A nanobody against a Methylobacterium tail assembly chaperone

Our starting design is a nanobody of 113 residues, set against a mostly helical surface of a tail assembly chaperone from Methylobacterium. Every structure here, and every gain, loss or tie in binding, is a computed estimate and not a measurement.

The target sequence is: MKLSAIRRNTTAVEQGRWIENIPGMGDLRLRVRGSGNKDWNRLQSELIAKVPRENRLRGLSEDDAFAIDTECLLASILLEWDNLSGDGVIGELDQPVPYSAEIARRLLAEPEYVVFRNAVTWAAGVVSSDAEADAKADAKN

The starting nanobody is: QVQLQESGGGLVQPGGSLRLSCAASGTNLSYFLPGWYRQAPGKERELVASITGDGGKMYAESVEGRFTISRDNVKNTLYLQMNSLKPEDTAMYYCRDWNRGSWGQGTQVTVSS

Structure prediction before any mutation:
């Protein structure tokens, strides 16, 4: 393992990159940081520590897991999106929905948008699993 | 520190089924975002299935409809049910907490007649 490959792989995880061809999401593109980045790890640990110990020894409840993951995704994973249309649900018909933290929180937290939330999580997993392969792809750019 | 041990691989004929297991120790599965990855000879490792803490699931297009990820928080075990197996599914399969640890030894799945 060369140090330069490790250094570039860490940069992609920590600064994020665009992910496309997300299963079931058409032409949606997400710019996300990698799973397990240092801000995610710090925030997740802080939030889990606030759950009473007896309630986390057998695993987090679904509500606690959802709430903790939502904050971590918003704060440390999701940076931008492209090719998202509100289609009259958010904003006007046939208009793109620009990224904003307010809309991101809504899409990540509301149950009717769980498919978007899953796409964000998938994309972060791709960034982290591709770190070694990205060194070659980034060299072409 | 999370320790993950894969099992359940083997040799199977095309169209067959296997169930992979991933036993976790050192933490509960609900604290991390586990997934199944695979690496075929000469290919890069790919994410094939993921499950979130709240039970959301996603699959690579190549396995959608054939593979099912699940977990049992009581047994602290992640599963991958693989149906309608094809020779293209031949690979070493790994479970991983996507934010921790090195890749383990994995479990080999070989689909051939």
């Amino acid at each position: 393992m060369k140090l330069s490959a490790i250094r570039r792989n860490t940069t992609a995880v920590e600064q994020g990159r665009w992910i496309e061809n997300i299963p079931g999401m058409g032409d949606l593109r997400l710019r996300v940081r990698g799973s397990g980045n240092k801000d995610w790890n710090r925030l997740q640990s802080e939030l889990i520590a606030k759950v009473p110990r007896e309630n986390r020894l057998r695993g987090l409840s679904e509500d606690d897991a959802f709430a903790i993951d939502t904050e971590c995704l918003l704060a440390s994973i999701l940076l931008e999106w492209d090719n998202l249309s509100g289609d009259g649900v958010i904003g006007e018909l046939d208009q793109p929905v620009p990224y904003s933290a307010e809309i991101a929180r809504r899409l990540l937290a509301e149950p009717e948008y769980v498919v978007f939330r899953n796409a964000v999580t998938w994309a972060a997993g791709v960034v982290s699993s591709d770190a070694e392969a990205d060194a070659k792809a980034d060299a072409k750019n | 520190q999370v320790q993950l041990q894969e099992s359940g691989g083997g040799l199977v004929q095309p169209g067959g089924s296997l169930r992979l297991s991933c036993a976790a120790s050192g933490t509960n599965l609900s604290y991390f975002l586990p997934g199944w990855y695979r690496q075929a000879p000469g290919k890069e490792r790919e994410l094939v299935a993921s499950i979130t803490g709240d039970g959301g699931k996603m699959y690579a297009e190549s396995v959608e409809g054939r593979f099912t990820i699940s977990r049992d928080n009581v047994k602290n075990t992640l599963y991958l049910q693989m149906n309608s197996l094809k020779p293209e599914d031949t690979a070493m399969y790994y479970c991983r907490d996507w934010n921790r640890g090195s890749w383990g030894q994995g479990t080999q799945v070989t689909v051939s007649s």

Numbering runs sequentially along each chain, with no antibody scheme. In CDR1, the binder's Y31 lies against target I48 and L60, and its L33 against target W40. In CDR2, M58 rests on target P23, N118, A119 and W122. In CDR3, W98 meets target S35, T121, A124 and G125. The framework joins in too, with binder L47 and A60 on target W122.

We begin in CDR3. For the N99V variant, predicted binding weakens. The asparagine only grazes target G36 and N41, and valine does likewise while also brushing Q44. Binder R96 settles against target S128. These contacts do not explain the loss, and we keep the starting design.

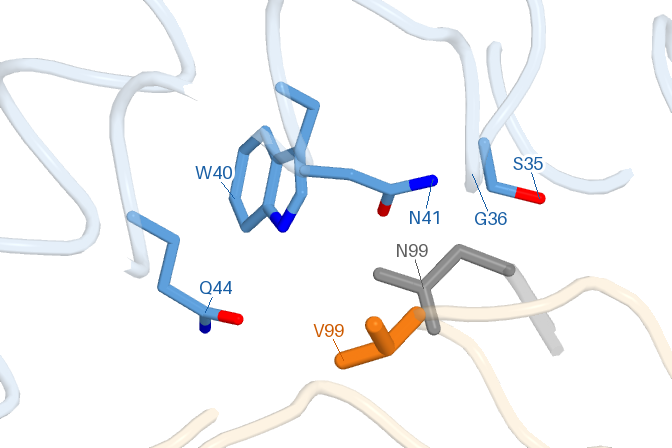
N99V near target G36, N41 and Q44, with the old side chain gray, the new one orange and target residues blue. Throughout, dashed lines are the polar contacts of just the one model drawn; a bond that most other predictions lack is treated as absent in the text.

One would expect Y31F, in CDR1, to bind far more weakly than the working design. Tyrosine leans on target I48 and L60 and hydrogen-bonds through its backbone to Q44. Phenylalanine lacks only the hydroxyl, yet the variant cannot be placed reliably on the target. The hydroxyl may matter, but the known contacts do not show how. Tyrosine stays.

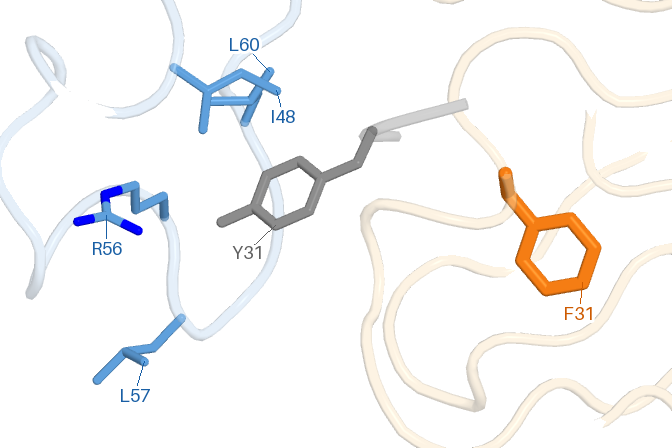
Y31F laid onto the earlier design's pose, with target I48, R56, L57 and L60.

With P34R, also in CDR1, the predicted affinity rises sharply. Proline has no lasting contact with the target, whereas arginine forms a salt bridge with target D69. CDR3 gains hydrogen bonds as well, from the backbones of binder W98 and N99 to target G36 and N41, respectively. A positive charge plausibly suits this spot, since the acidic D69 also lies near the binder's own D54, and losing proline may free the backbone to adjust. This becomes the working design.

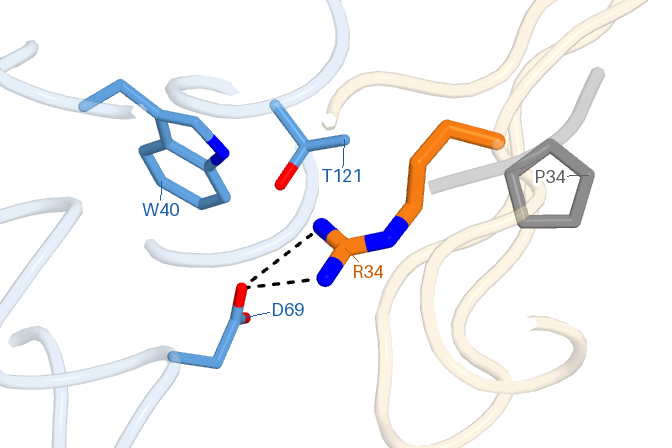
P34R with target W40, D69 and T121.

For R100H, in CDR3, the computed strength of binding stays about level. Arginine just reaches target N41, and histidine finds no regular partner. Elsewhere, binder Y31 gains contact with target L60, and binder W103 touches and hydrogen-bonds to target E132, with no net benefit. Position 100 seems peripheral, and we leave it as arginine.

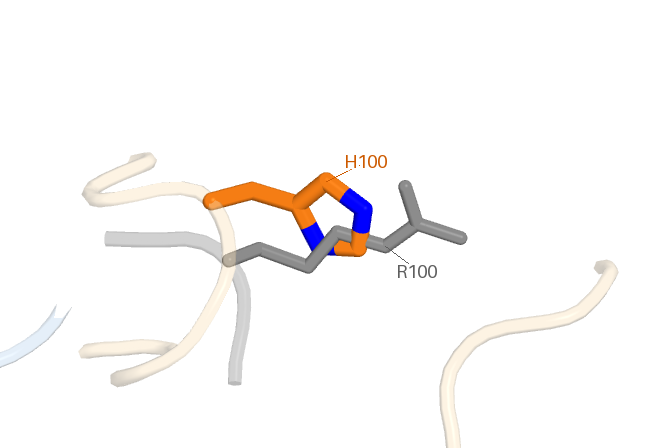
R100H, with no target residue near enough to draw.

We would expect M58I, in CDR2, to bind much less tightly. Methionine spans target P23, N118, A119 and W122, while with isoleucine no dependable pose emerges. Both are hydrophobic, so shape is the likely issue: isoleucine is shorter and branches next to the backbone, where methionine can bend to fit. We keep methionine.

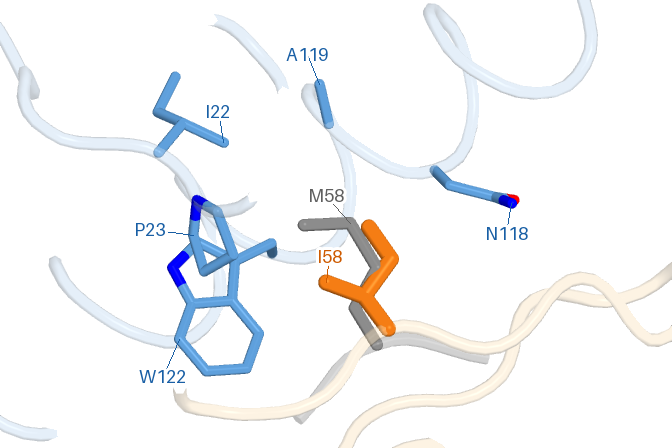
M58I among target I22, P23, N118, A119 and W122.

Changing CDR1 through F32N raises the predicted affinity. In the working design, phenylalanine rests against target Q44, and asparagine turns that contact into a hydrogen bond. Binder Y31 also gains contact with target L60. Glutamine's polar amide is probably better served by another amide than by an aromatic ring. The working design now carries P34R+F32N.

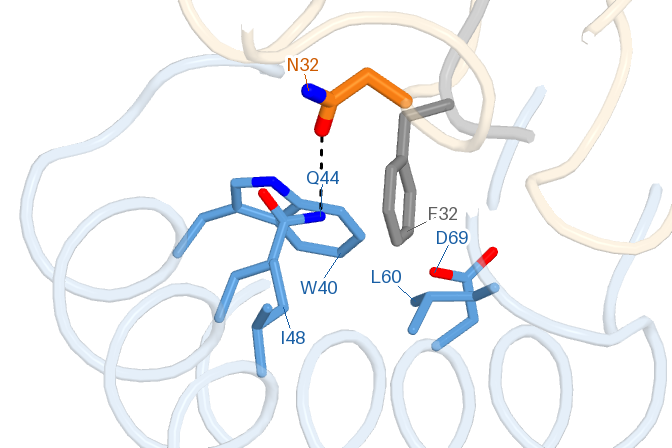
F32N with target W40, Q44, I48, L60 and D69.

For the neighbouring L33S, modelled binding falls steeply. By now this leucine has no steady hold on the target, and serine merely skims target T121. The losses appear in CDR2, where binder T52 leaves target N118 and the backbone of binder G53 loses its hydrogen bond to target D69. Leucine may therefore be bracing the binder's loops, and it stays.

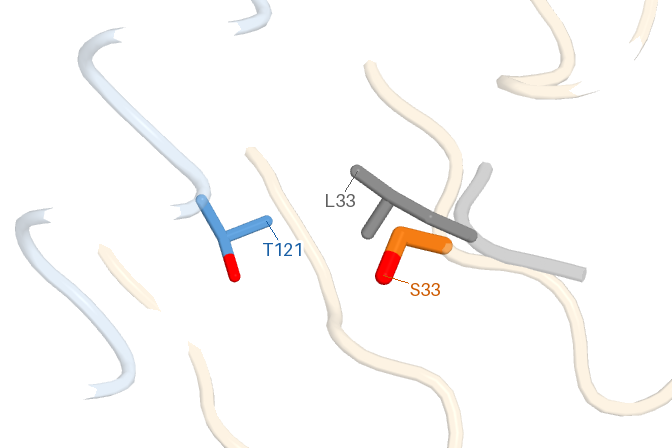
L33S beside target T121.

Y59D, in CDR2, should by the prediction bind about as tightly as the working design. Tyrosine and aspartate both make only glancing contact with target P23 and W122. Trading a ring for a small acid matters little, which suggests the interface asks little of this side chain. The change is not carried forward.

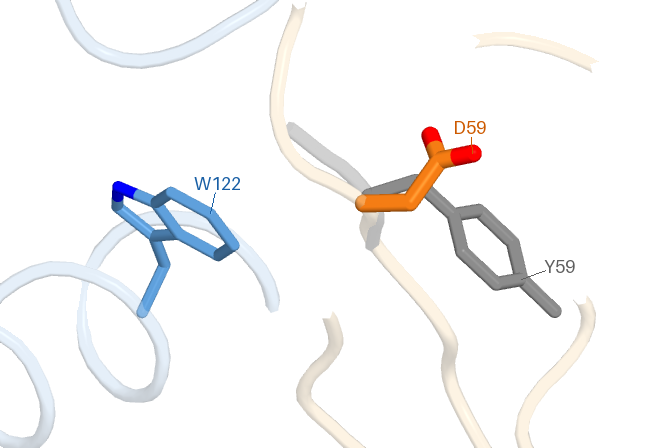
Y59D beside target W122.

With R96K, at the base of CDR3, the estimated affinity holds steady. Lysine keeps the positive charge and sits more closely against target S128 than arginine does. Binder N32 gains a hydrogen bond to target W40, while binder L47 loses touch with target V126. These shifts may offset each other, and we stay with arginine.

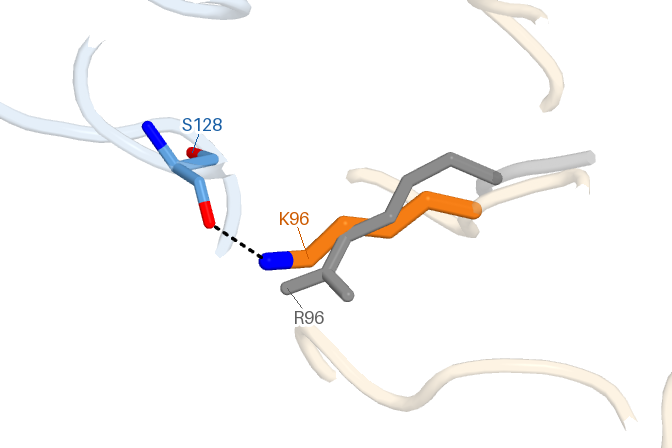
R96K beside target S128.

For M58Q, back in CDR2, predicted binding is much weaker. Glutamine hydrogen-bonds to the backbone of target P23 and still meets W122, but gives up methionine's packing against P23, N118 and A119. The backbone of binder K57 gains a hydrogen bond to target N118, while framework residues Y37 and L47 lose target G125 and V126, respectively. Taken with isoleucine, this suggests the site wants a chain that is both flexible and nonpolar. Methionine remains.

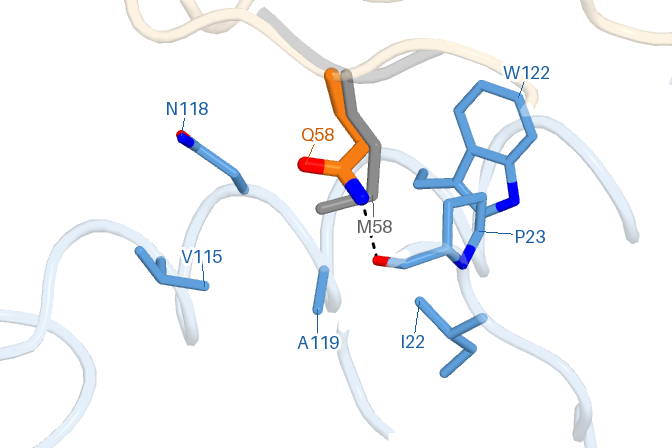
M58Q among target I22, P23, V115, N118, A119 and W122.

One would expect S50A, also in CDR2, to bind more weakly. Serine sits against target W122, and alanine hardly reaches it. Removing the hydroxyl probably loosens the fit around that large ring, so we retain serine.

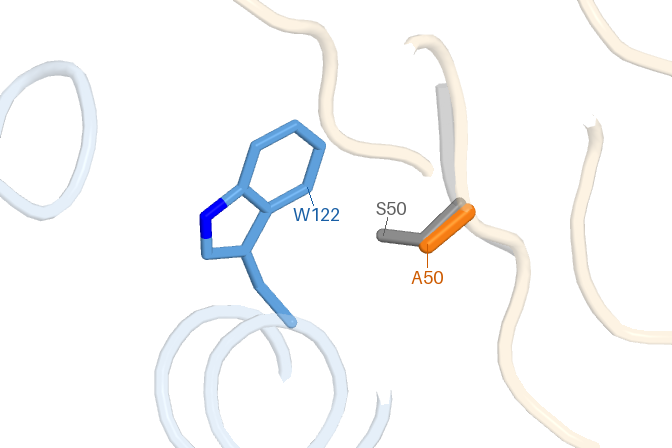
S50A beside target W122.

Altering CDR2 through K57T leaves the computed affinity about where it was. Lysine and threonine each just brush target N118, although binder W98 loses contact with target L73. Neither the length nor the charge of lysine seems important here. The working design is unchanged.

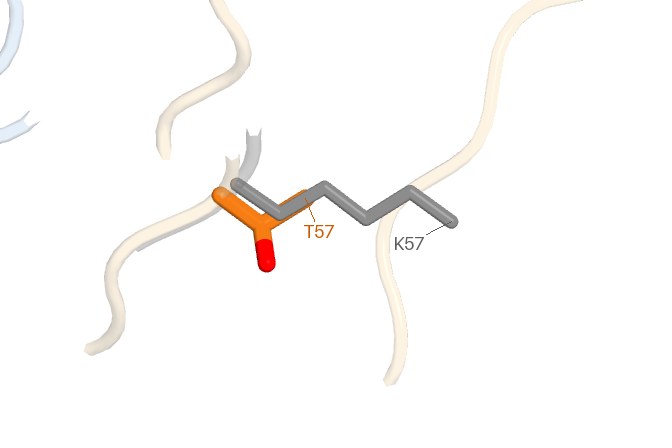
K57T, with no target residue near enough to draw.

For Y59L, the predicted strength of binding is essentially maintained. Leucine, like tyrosine and aspartate, only skirts target P23 and W122. Aromatic, acidic and aliphatic side chains thus fare alike, as we might expect at the rim of an interface. We keep tyrosine.

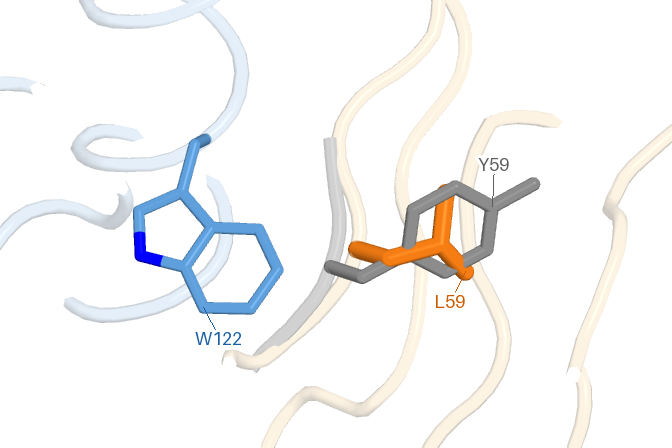
Y59L beside target W122.

T52V, in CDR2, is expected to bind less tightly. Valine has nearly threonine's shape and keeps its contacts with target N118 and T121, but binder D54 loses a salt bridge to target R117. In CDR3, binder R96 and W98 gain hydrogen bonds to target S35, and binder N99 moves against target N41, without making up the difference. Threonine's hydroxyl may help arrange the loop that presents D54. Threonine stays.

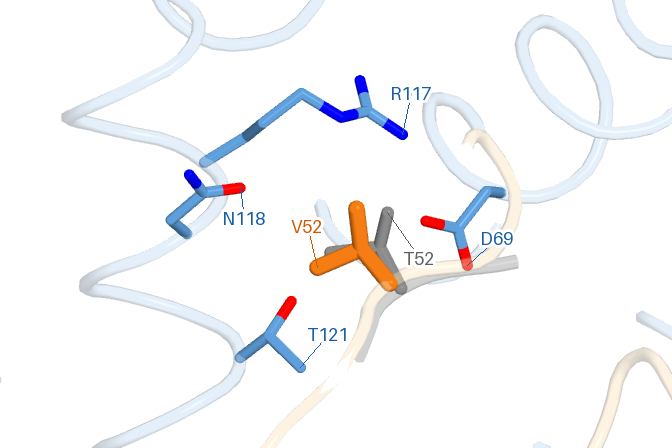
T52V with target D69, R117, N118 and T121.

Making N99V again, now on top of P34R+F32N, leaves the predicted affinity roughly unchanged. The backbone hydrogen bond from asparagine to target N41 gives way to valine resting against that residue. Binder R96 gains hydrogen bonds to target S35, while binder W98 loses target L73. The same change cost something in the starting design, so its effect apparently depends on its surroundings. We keep asparagine.

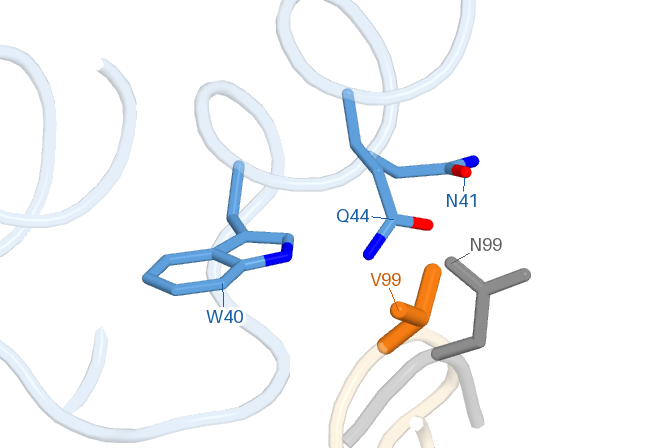
N99V with target W40, N41 and Q44.

The best design overall is therefore P34R+F32N, predicted to bind far more strongly than the start and modelled with a confident interface.

Its sequence is: QVQLQESGGGLVQPGGSLRLSCAASGTNLSYNLRGWYRQAPGKERELVASITGDGGKMYAESVEGRFTISRDNVKNTLYLQMNSLKPEDTAMYYCRDWNRGSWGQGTQVTVSS

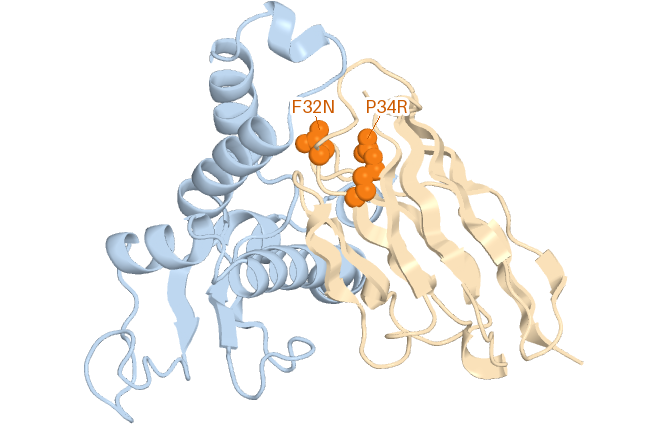
The final complex, with the target pale blue, the binder pale orange and the side chains that differ from the start as orange spheres.

So what does this target want? The predictions favor a well-filled surface around its W122, supplied by the binder's flexible, nonpolar M58 and small S50, with L47 and A60 alongside. They favor tyrosine at binder position 31 against target I48 and L60, and a small amide at 32 to hydrogen-bond with target Q44. Arginine at 34 brings the largest predicted gain, although its salt bridge to target D69 is not among the steady contacts of the final model, so charge pairing may be only part of the reason.

They also favor keeping the apparent supports, a bulky leucine at binder position 33 and threonine at 52, near the salt bridge from binder D54 to target R117. Binder W98 makes broad contact with target S35, W40, L73, T121 and A124, though no variant tests it. Binder positions 57, 59, 96 and 100 tolerate the changes tried without gaining from them. The predictions argue against a branched or polar replacement at 58, against shrinking 33 or 50, and against removing the hydroxyl at 31 or 52, however conservative such changes look.